The target is galectin-1 from Coprinopsis cinerea.

Target sequence: MLYHLFVNNQIKLQDDFKAEAVATIRSSVFNSKGGTTVFNFLSAGENILLHISIRPGENAIVFNSRTKGGAWGPEERVPYAGKFKGPNPSITVLDHGDRFQILFDNATAIYYTKRIKENAAAIAYSAENSLFSSPVTVDIHGLLPPLPPA

Starting binder: MFYTEKEQRKLIRKLLREYKGDPKKRKYIRKAFKKFRRMIKRMMGDDIPEDDWTDDARRIVRNLFVKWLKRLKKAVKRL

The predicted pose of the binder on its target:
């Protein structure tokens, strides 16, 4: 399923993002002077299942989770430098069931163990001065294509 | 190994030879492989040649192909 996600907006997913699926976020630009840029994978109850905060000014990409109205858990961090190389950045999230595998420009940055065991019903995109285009494309599909019908 | 379309096609051609004279099964295999390749292109993009992928990307695609091929072989036997 292909979606267009505008900055400071969210998309409601037609089908939940769940185990054995991949979500690929693609940008048509890379604004090297951009600031903090955030993607949130949200449950139907608005829990933040996966928070991805890309922070060029801190040289960090920060991963976290929280329940609606709750406190953030402990941060997991990777360096920002060198994660995006070309004019068409991508963020890929593979849902392995027990953990997310998160790739920047098709290179794994982290395996993030799930803290909130729910499926994502929405994806939000936030920035004041985004690193990426508006919209980005969000393409969600199963990791394995279904075999043709007999 | 088995992450490139060329290498994967070699294995698909070997599978097709096992079903000489069975046009229904051969058509099913070709259709399934076309769908698999479309999914890989959709997931990986087409702006970087396969030979320039990271080792991690190569491993992901190889593992998907092996798992998918096992499922395909099972389905074709039951067709």
């Amino acid at each position: 399923m292909l979606y267009h996600l505008f900055v400071n907006n969210q998309i409601k997913l037609q089908d939940d993002f769940k185990a054995e699926a991949v979500a690929t976020i693609r940008s048509s630009v890379f604004n090297s002077k951009g600031g903090t840029t955030v993607f949130n994978f949200l449950s139907a109850g608005e829990n933040i299942l996966l928070h991805i905060s890309i922070r060029p000014g801190e040289n960090a990409i920060v991963f976290n989770s929280r329940t609606k109205g709750g406190a953030w858990g402990p941060e997991e961090r990777v360096p920002y430098a060198g994660k995006f190389k070309g004019p068409n950045p991508s963020i890929t999230v593979l849902d392995h069931g027990d953990r997310f595998q998160i790739l920047f420009d098709n290179a794994t940055a982290i395996y993030y163990t799930k803290r909130i065991k729910e499926n994502a019903a929405a994806i939000a995109y936030s920035a004041e001065n985004s690193l990426f285009s508006s919209p980005v494309t969000v393409d969600i599909h199963g990791l394995l294509p279904p075999l043709p019908p007999a | 190994m088995f992450y490139t379309e060329k290498e994967q096609r070699k294995l698909i051609r070997k599978l097709l030879r096992e079903y000489k004279g069975d046009p229904k099964k051969r058509k099913y295999i070709r259709k399934a492989f076309k769908k698999f390749r479309r999914m890989i292109k959709r997931m990986m993009g087409d702006d970087i040649p396969e030979d320039d992928w990271t080792d991690d990307a190569r491993r992901i695609v190889r593992n998907l192909f092996v798992k998918w091929l096992k499922r395909l072989k099972k389905a074709v036997k039951r067709l």

All structures and outcomes here are predicted, and none comes from a measurement.

Q: In the binder's second helix, Met39 touches the target's His141 and Pro145, while Trp68 in its third touches target Pro145 and Leu147. What do Met39Leu and Trp68Val do?

A: The variant ranks higher and becomes the parent sequence, on which further mutations are made. The binder shifts: Leu39 meets target Val22 and His141, and Val68 meets target Leu143. Removing the bulky tryptophan may permit a better fit, but neither mutation is tested alone.

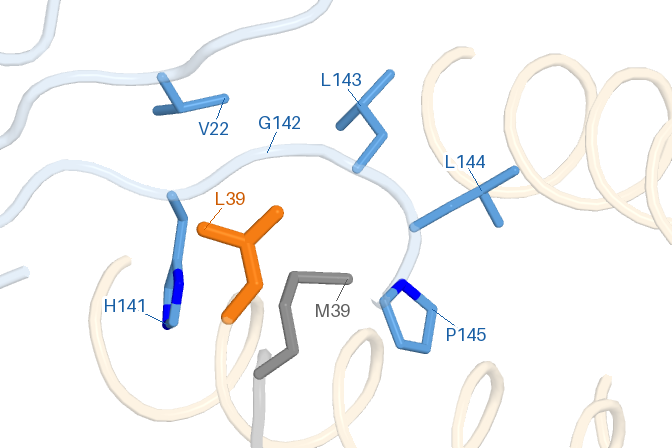
Met39Leu is shown with the old side chain in gray, the new in orange, and target residues including Val22, His141 and Pro145 in blue. Here and below, any dashes link polar atoms that lie close in one sampled model; the text goes by what most predictions agree on, which may be fewer bonds.

Q: Binder Lys67, in the third helix, hydrogen-bonds to target His96 and touches Leu143, while binder loop residues Ile48 and Thr54 make no lasting target contact. How does Ile48Glu with Thr54Ser and Lys67Arg fare?

A: Predicted binding is about the same, and the parent sequence stays. Arg67 keeps the hydrogen bond but leaves target Leu143. The loop positions remain unengaged, which may explain the indifference.

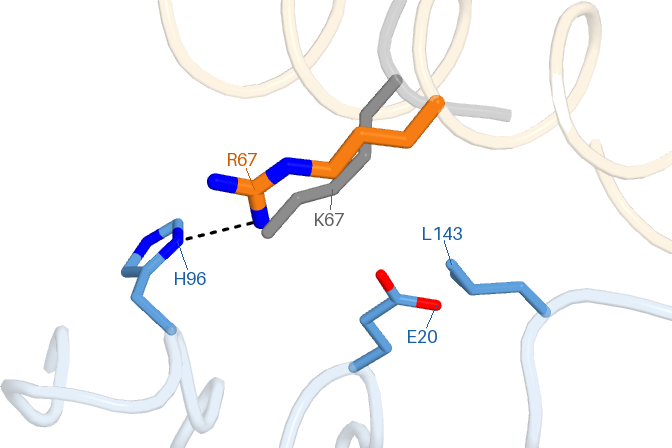
Lys67Arg appears beside target Glu20, His96 and Leu143.

Q: Binder Tyr28 lies along the target's proline-rich tail, hydrogen-bonding to the Pro145 backbone; binder Met44 touches target Asn106, and binder Leu64 touches target Leu94. What follows from Tyr28Lys, Met44Tyr and Leu64Met?

A: This variant ranks far lower and is dropped. It cannot be placed reliably on the target, so no contacts explain the result. Lysine may be a poor substitute for a ring against prolines, but any of the mutations could be responsible.

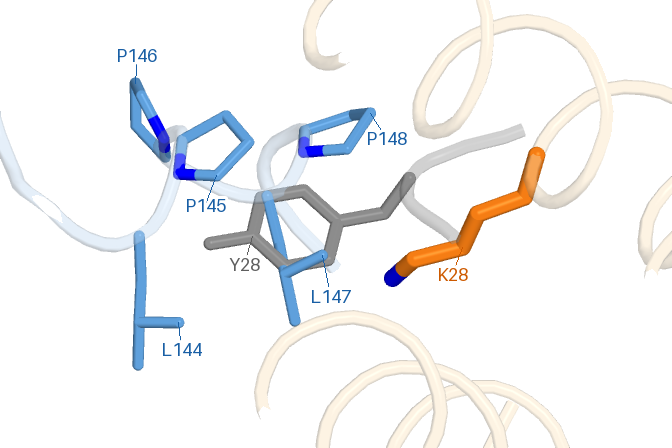
Tyr28Lys is drawn with target Pro145, Leu147 and Pro148.

Q: Two turns along the binder's second helix from tail-facing Tyr28, Lys35 rests against target Leu144 and Pro145. What about Tyr28Met with Lys35Tyr?

A: Predicted binding is improved, and both mutations are kept. Tyr35 covers the target from His141 through Pro145, while Met28 touches target Leu147 and Pro148 without the old hydrogen bond. A broad ring plausibly suits this largely nonpolar stretch better than a charged chain.

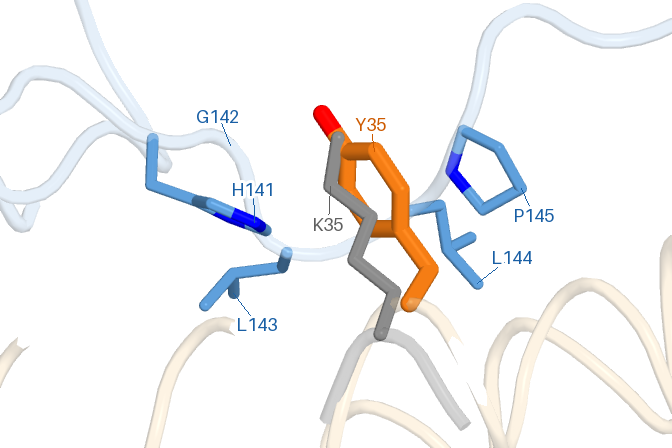
Lys35Tyr is shown along target His141 to Pro145.

Q: Binder Tyr35 spans that stretch, and Arg71 in the third helix forms a salt bridge with target Glu20 and touches Leu144. How do Tyr35Ser and Arg71His compare?

A: They rank lower and are discarded. Ser35 offers only a hydrogen bond to target His141, and His71 exchanges the salt bridge for more contact with the tail. Losing the ring, the charge pair or both probably accounts for the decline.

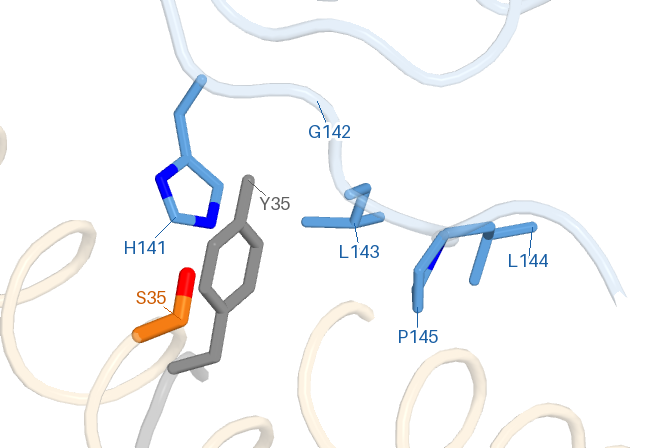
Tyr35Ser appears with target His141 to Pro145.

Q: Binder Met43 touches target Val22 and Thr92, and its backbone bonds to target Arg26. What if Met43Tyr accompanies Tyr35Phe and Arg71Tyr at the positions just described?

A: The ranking hardly moves, so the parent sequence stands. In a shifted pose, Tyr43 reaches target Leu94, Leu103 and Leu143, Phe35 slides along the tail, and Tyr71 meets target Leu147. The new packing may be offset by the lost salt bridge and by repulsion between binder Arg42 and target Arg26.

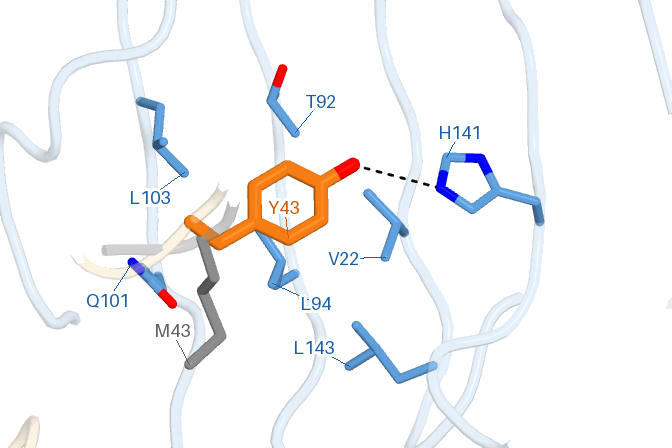
Met43Tyr is shown near target Val22, Leu94 and Leu103, with the old binder overlaid on the new pose.

Q: Binder Arg42 forms a salt bridge with target Asp139, and neighboring Met43 sits on target Val22 and Thr92. What comes of Arg42Ser and Met43Thr?

A: Predicted binding is essentially unchanged, and neither is adopted. Ser42 hydrogen-bonds to target Asp139, and Thr43 still touches target Thr92. Both keep their backbone bonds to target Arg26, which may be why shorter side chains suffice.

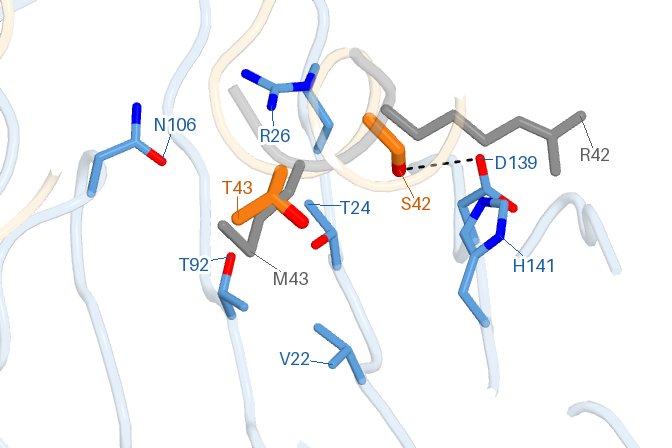
Met43Thr and Arg42Ser are drawn with target Arg26, Thr92 and Asp139.

Q: With binder Arg42 paired to target Asp139 and binder Leu64 against target Leu94, what is the effect of Arg42Gln and Leu64Trp?

A: Predicted binding is greatly reduced, and the pair is rejected. No dependable pose emerges. Because an earlier variant tolerates losing the charge at 42, crowding by Trp64 is the likelier cause, though unproven.

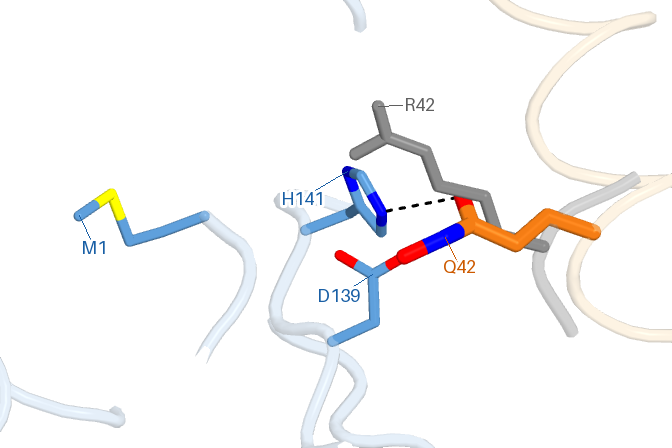
Arg42Gln appears near target Asp139 and His141.

Q: Along the binder's second helix, Met28 touches target Leu147 and Pro148, Ala32 touches target Pro145, and Met44 touches target Asn106. Where do Met28Tyr, Ala32Ser and Met44Phe lead?

A: The variant ranks higher, and all three enter the parent sequence. Tyr28 regains its packing and backbone hydrogen bond at target Pro145, while Ser32 and Phe44 keep their predecessors' partners. A firmer hold on the tail is a plausible reason, although the contributions cannot be separated.

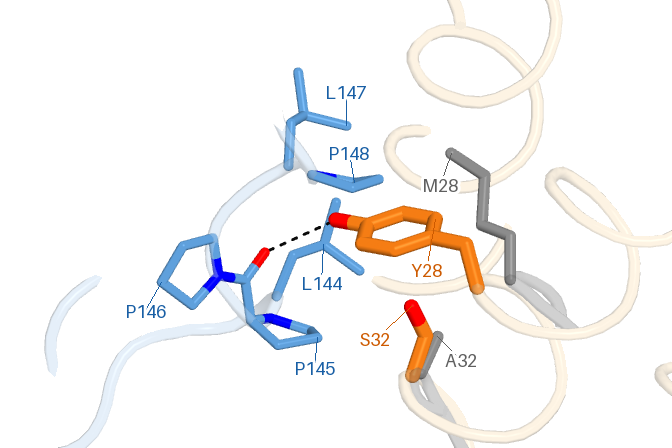
Met28Tyr and Ala32Ser are shown beside target Leu144 to Pro148.

Q: Binder Lys24 touches target Pro148 and bonds to the Pro149 backbone, binder Arg38 grazes target His141, and binder Arg42 pairs with target Asp139. What do Lys24Arg, Arg38Lys and Arg42Ser bring?

A: Predicted binding is slightly improved, and all are carried forward. Arg24 keeps the backbone bond, Lys38 remains peripheral, and Ser42 replaces the salt bridge with a hydrogen bond. These contacts do not clearly explain the small gain.

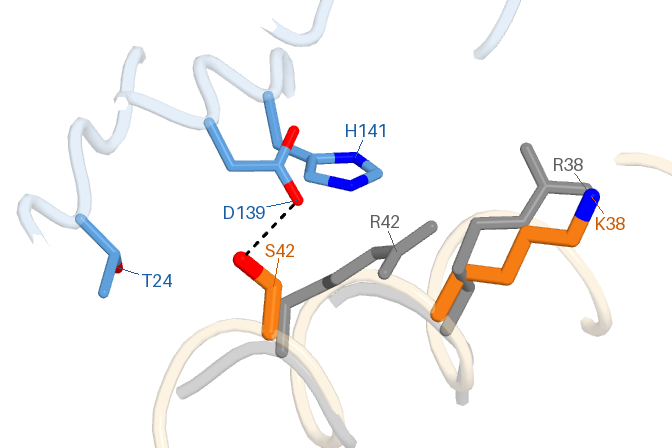
Arg42Ser and Arg38Lys are drawn with target Thr24, Asp139 and His141.

Q: The binder's Tyr35 covers target His141 to Pro145, its Ser42 bonds to target Asp139, and its Phe44 touches target Asn106. How does Tyr35Phe with Ser42Arg and Phe44Leu rank?

A: It is about level with the parent sequence, which is retained. Phe35 covers the same stretch without tyrosine's hydrogen bond to target Gly142, Arg42 restores the salt bridge, and Leu44 still meets target Asn106. The ring at 35 seems to matter more than its hydroxyl.

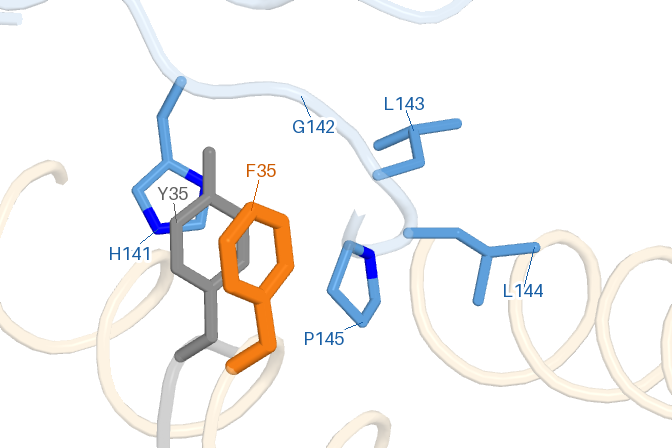
Tyr35Phe appears along target His141 to Pro145.

Q: Binder Tyr35 lies on that same stretch, while Ala75 in the third helix only brushes target Leu144 and Leu147. What happens with Tyr35Trp and Ala75Val?

A: The pair ranks higher and is kept. Trp35 extends to target Pro146 and hydrogen-bonds to His141 and the Gly142 backbone, while Val75 remains at the margin. The larger ring may fit the tail well, but valine could also contribute.

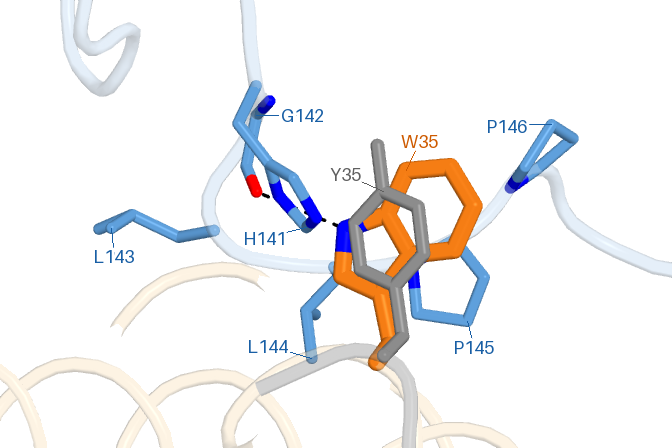
Tyr35Trp is shown with target His141 to Pro146.

Q: Binder Leu39 contacts target Val22 and His141, and binder Leu72 contacts target Leu144. What results from Leu39Ile and Leu72Trp?

A: Predicted binding is sharply reduced, so neither is retained. Ile39 trades target Val22 for Leu143, Trp72 scarcely reaches the tail, and binder Tyr28 loses its bond to target Pro145. Isoleucine's branching near the backbone or tryptophan's bulk may disturb how the helices sit.

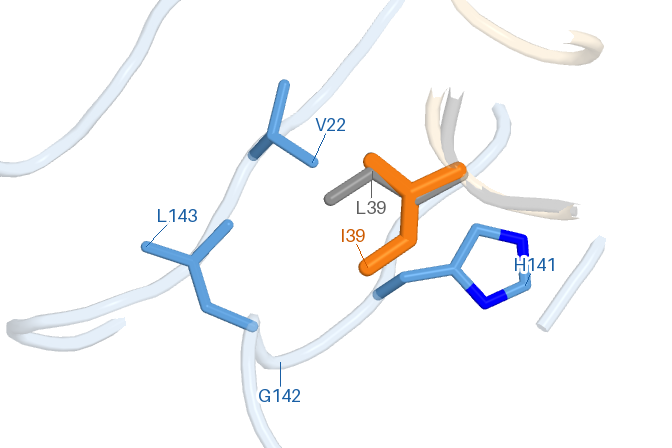
Leu39Ile is drawn near target Val22, His141 and Leu143.

Q: Binder Trp35 reaches from target His141 to Pro146, and binder Arg71 pairs with target Glu20. How do Trp35Tyr and Arg71Lys perform?

A: There is little change in rank, and the parent sequence remains. Tyr35 preserves broad packing and the bond to target Gly142, and Lys71 preserves the salt bridge. Similar chemistry appears sufficient, which cautions against crediting tryptophan alone for the earlier gain.

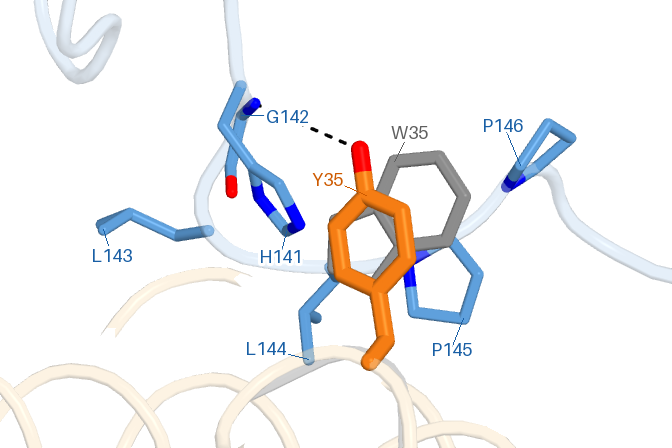
Trp35Tyr appears beside target His141 to Pro146.

Q: Given binder Trp35 on the tail and binder Ser42 bonded to target Asp139, what do Trp35Lys and Ser42Arg do?

A: The variant ranks far lower and is set aside. Lys35 still touches the tail but leaves target His141 and Pro146, Arg42 forms no salt bridge, and binder Leu39 loses its packing. Since arginine at 42 is tolerated in other variants, the missing ring is the probable cause.

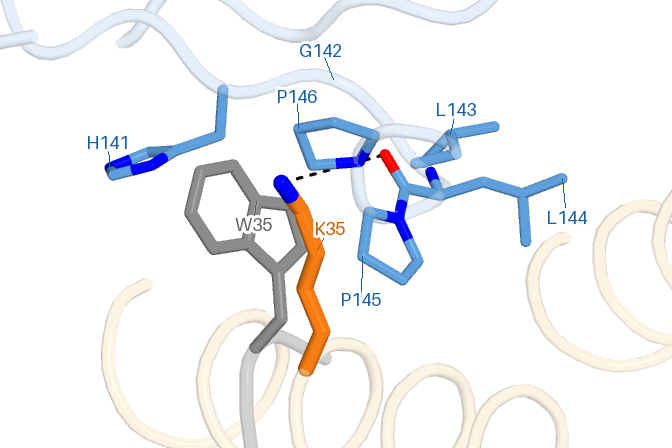
Trp35Lys is shown against target His141 to Pro146.

Q: Binder Leu39 sits against target Val22 and His141. What does Leu39Met, a return to the starting residue, do alone?

A: Predicted binding is slightly improved, and methionine is kept. It touches the same partners, while binder Phe44 gains target Leu103 and binder Val75 gains target Leu144. Its flexibility may let the neighbors settle, despite lost hydrogen bonds to target His141. This hints that Trp68Val drives the first variant's gain, though the surroundings differ.

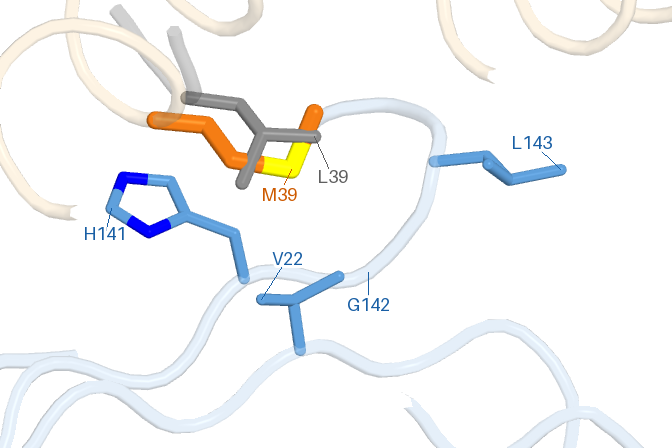
Leu39Met is drawn with target Val22 and His141.

Q: At the end of the binder's second helix, Met43 touches target Val22, Thr92 and Leu94, and Phe44 touches target Leu103 and Asn106. What about Met43Trp with Phe44Thr?

A: This variant ranks lower and is not kept. Trp43 contacts target Thr92 and Leu103 but leaves Val22 and Leu94, and Thr44 makes only a backbone bond to target Asn106. Poorer coverage of the nonpolar strand surface is the likely cost.

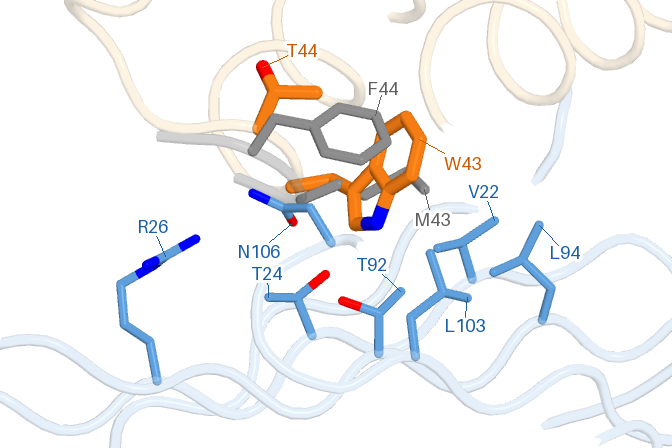
Met43Trp and Phe44Thr appear with target Val22, Thr92, Leu94, Leu103 and Asn106.

Q: The binder's Trp35 covers the tail, its Phe44 meets target Leu103 and Asn106, and its Lys67 touches target Leu143. How do Trp35Gln, Phe44Trp and Lys67Ile fare?

A: Predicted binding is much reduced, and the parent sequence stays. Gln35 bonds to the tail's backbone but packs only against target Pro145, Trp44 loses target Leu103, and Ile67 hardly reaches target Leu143. Hydrogen bonds apparently cannot replace the lost packing, although no single mutation can be blamed.

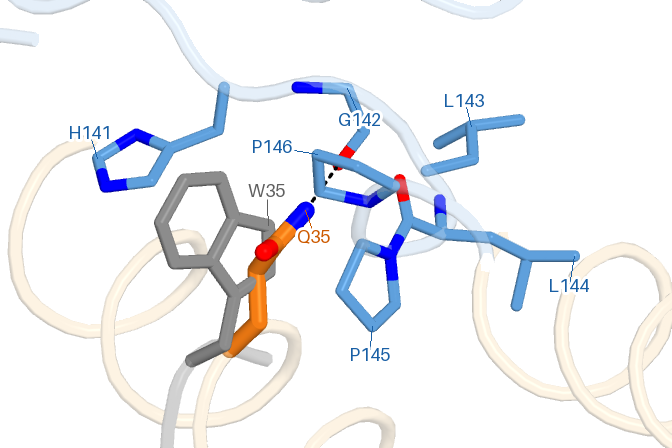
Trp35Gln is shown beside target His141 to Pro146.

Q: Which design ranks highest overall?

A: The Leu39Met variant does, ranking far above the start with a confidently predicted interface. Its net mutations are Lys24Arg, Ala32Ser, Lys35Trp, Arg38Lys, Arg42Ser, Met44Phe, Trp68Val and Ala75Val.

Final binder: MFYTEKEQRKLIRKLLREYKGDPRKRKYIRKSFKWFRKMIKSMFGDDIPEDDWTDDARRIVRNLFVKVLKRLKKVVKRL

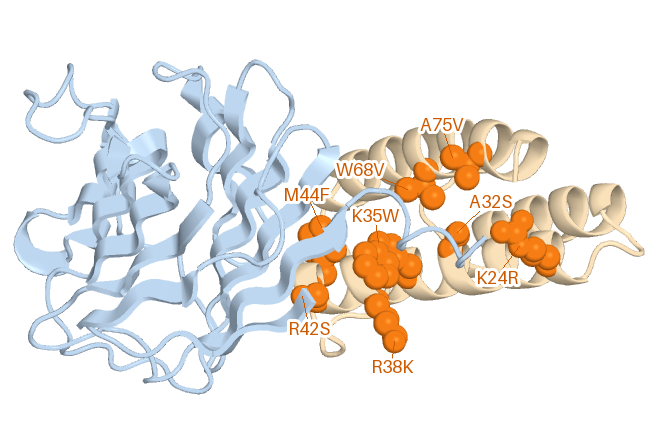
The final complex has the target in pale blue and the binder in pale orange, with side chains that differ from the start as orange spheres.

Q: What does this target want from a binder?

A: The predictions favor nonpolar coverage of its tail and adjoining strands. The clearest preference is an aromatic ring at binder position 35, lying along target His141 to Pro145, with binder Tyr28 holding the tail farther out. They also favor methionines at binder 39 and 43 over target Val22, phenylalanine or leucine at 44, and compact Leu64 and Val68 against target Leu94 and Leu143.

Polar positions look more permissive: serine or arginine at binder 42 faces target Asp139, and arginine or lysine at 71 pairs with target Glu20. The predictions disfavor nonaromatic polar residues at binder 35, lysine at 28, tryptophan at 64 or 72, and Trp43 with Thr44, though each of these warnings comes from mutations made in combination.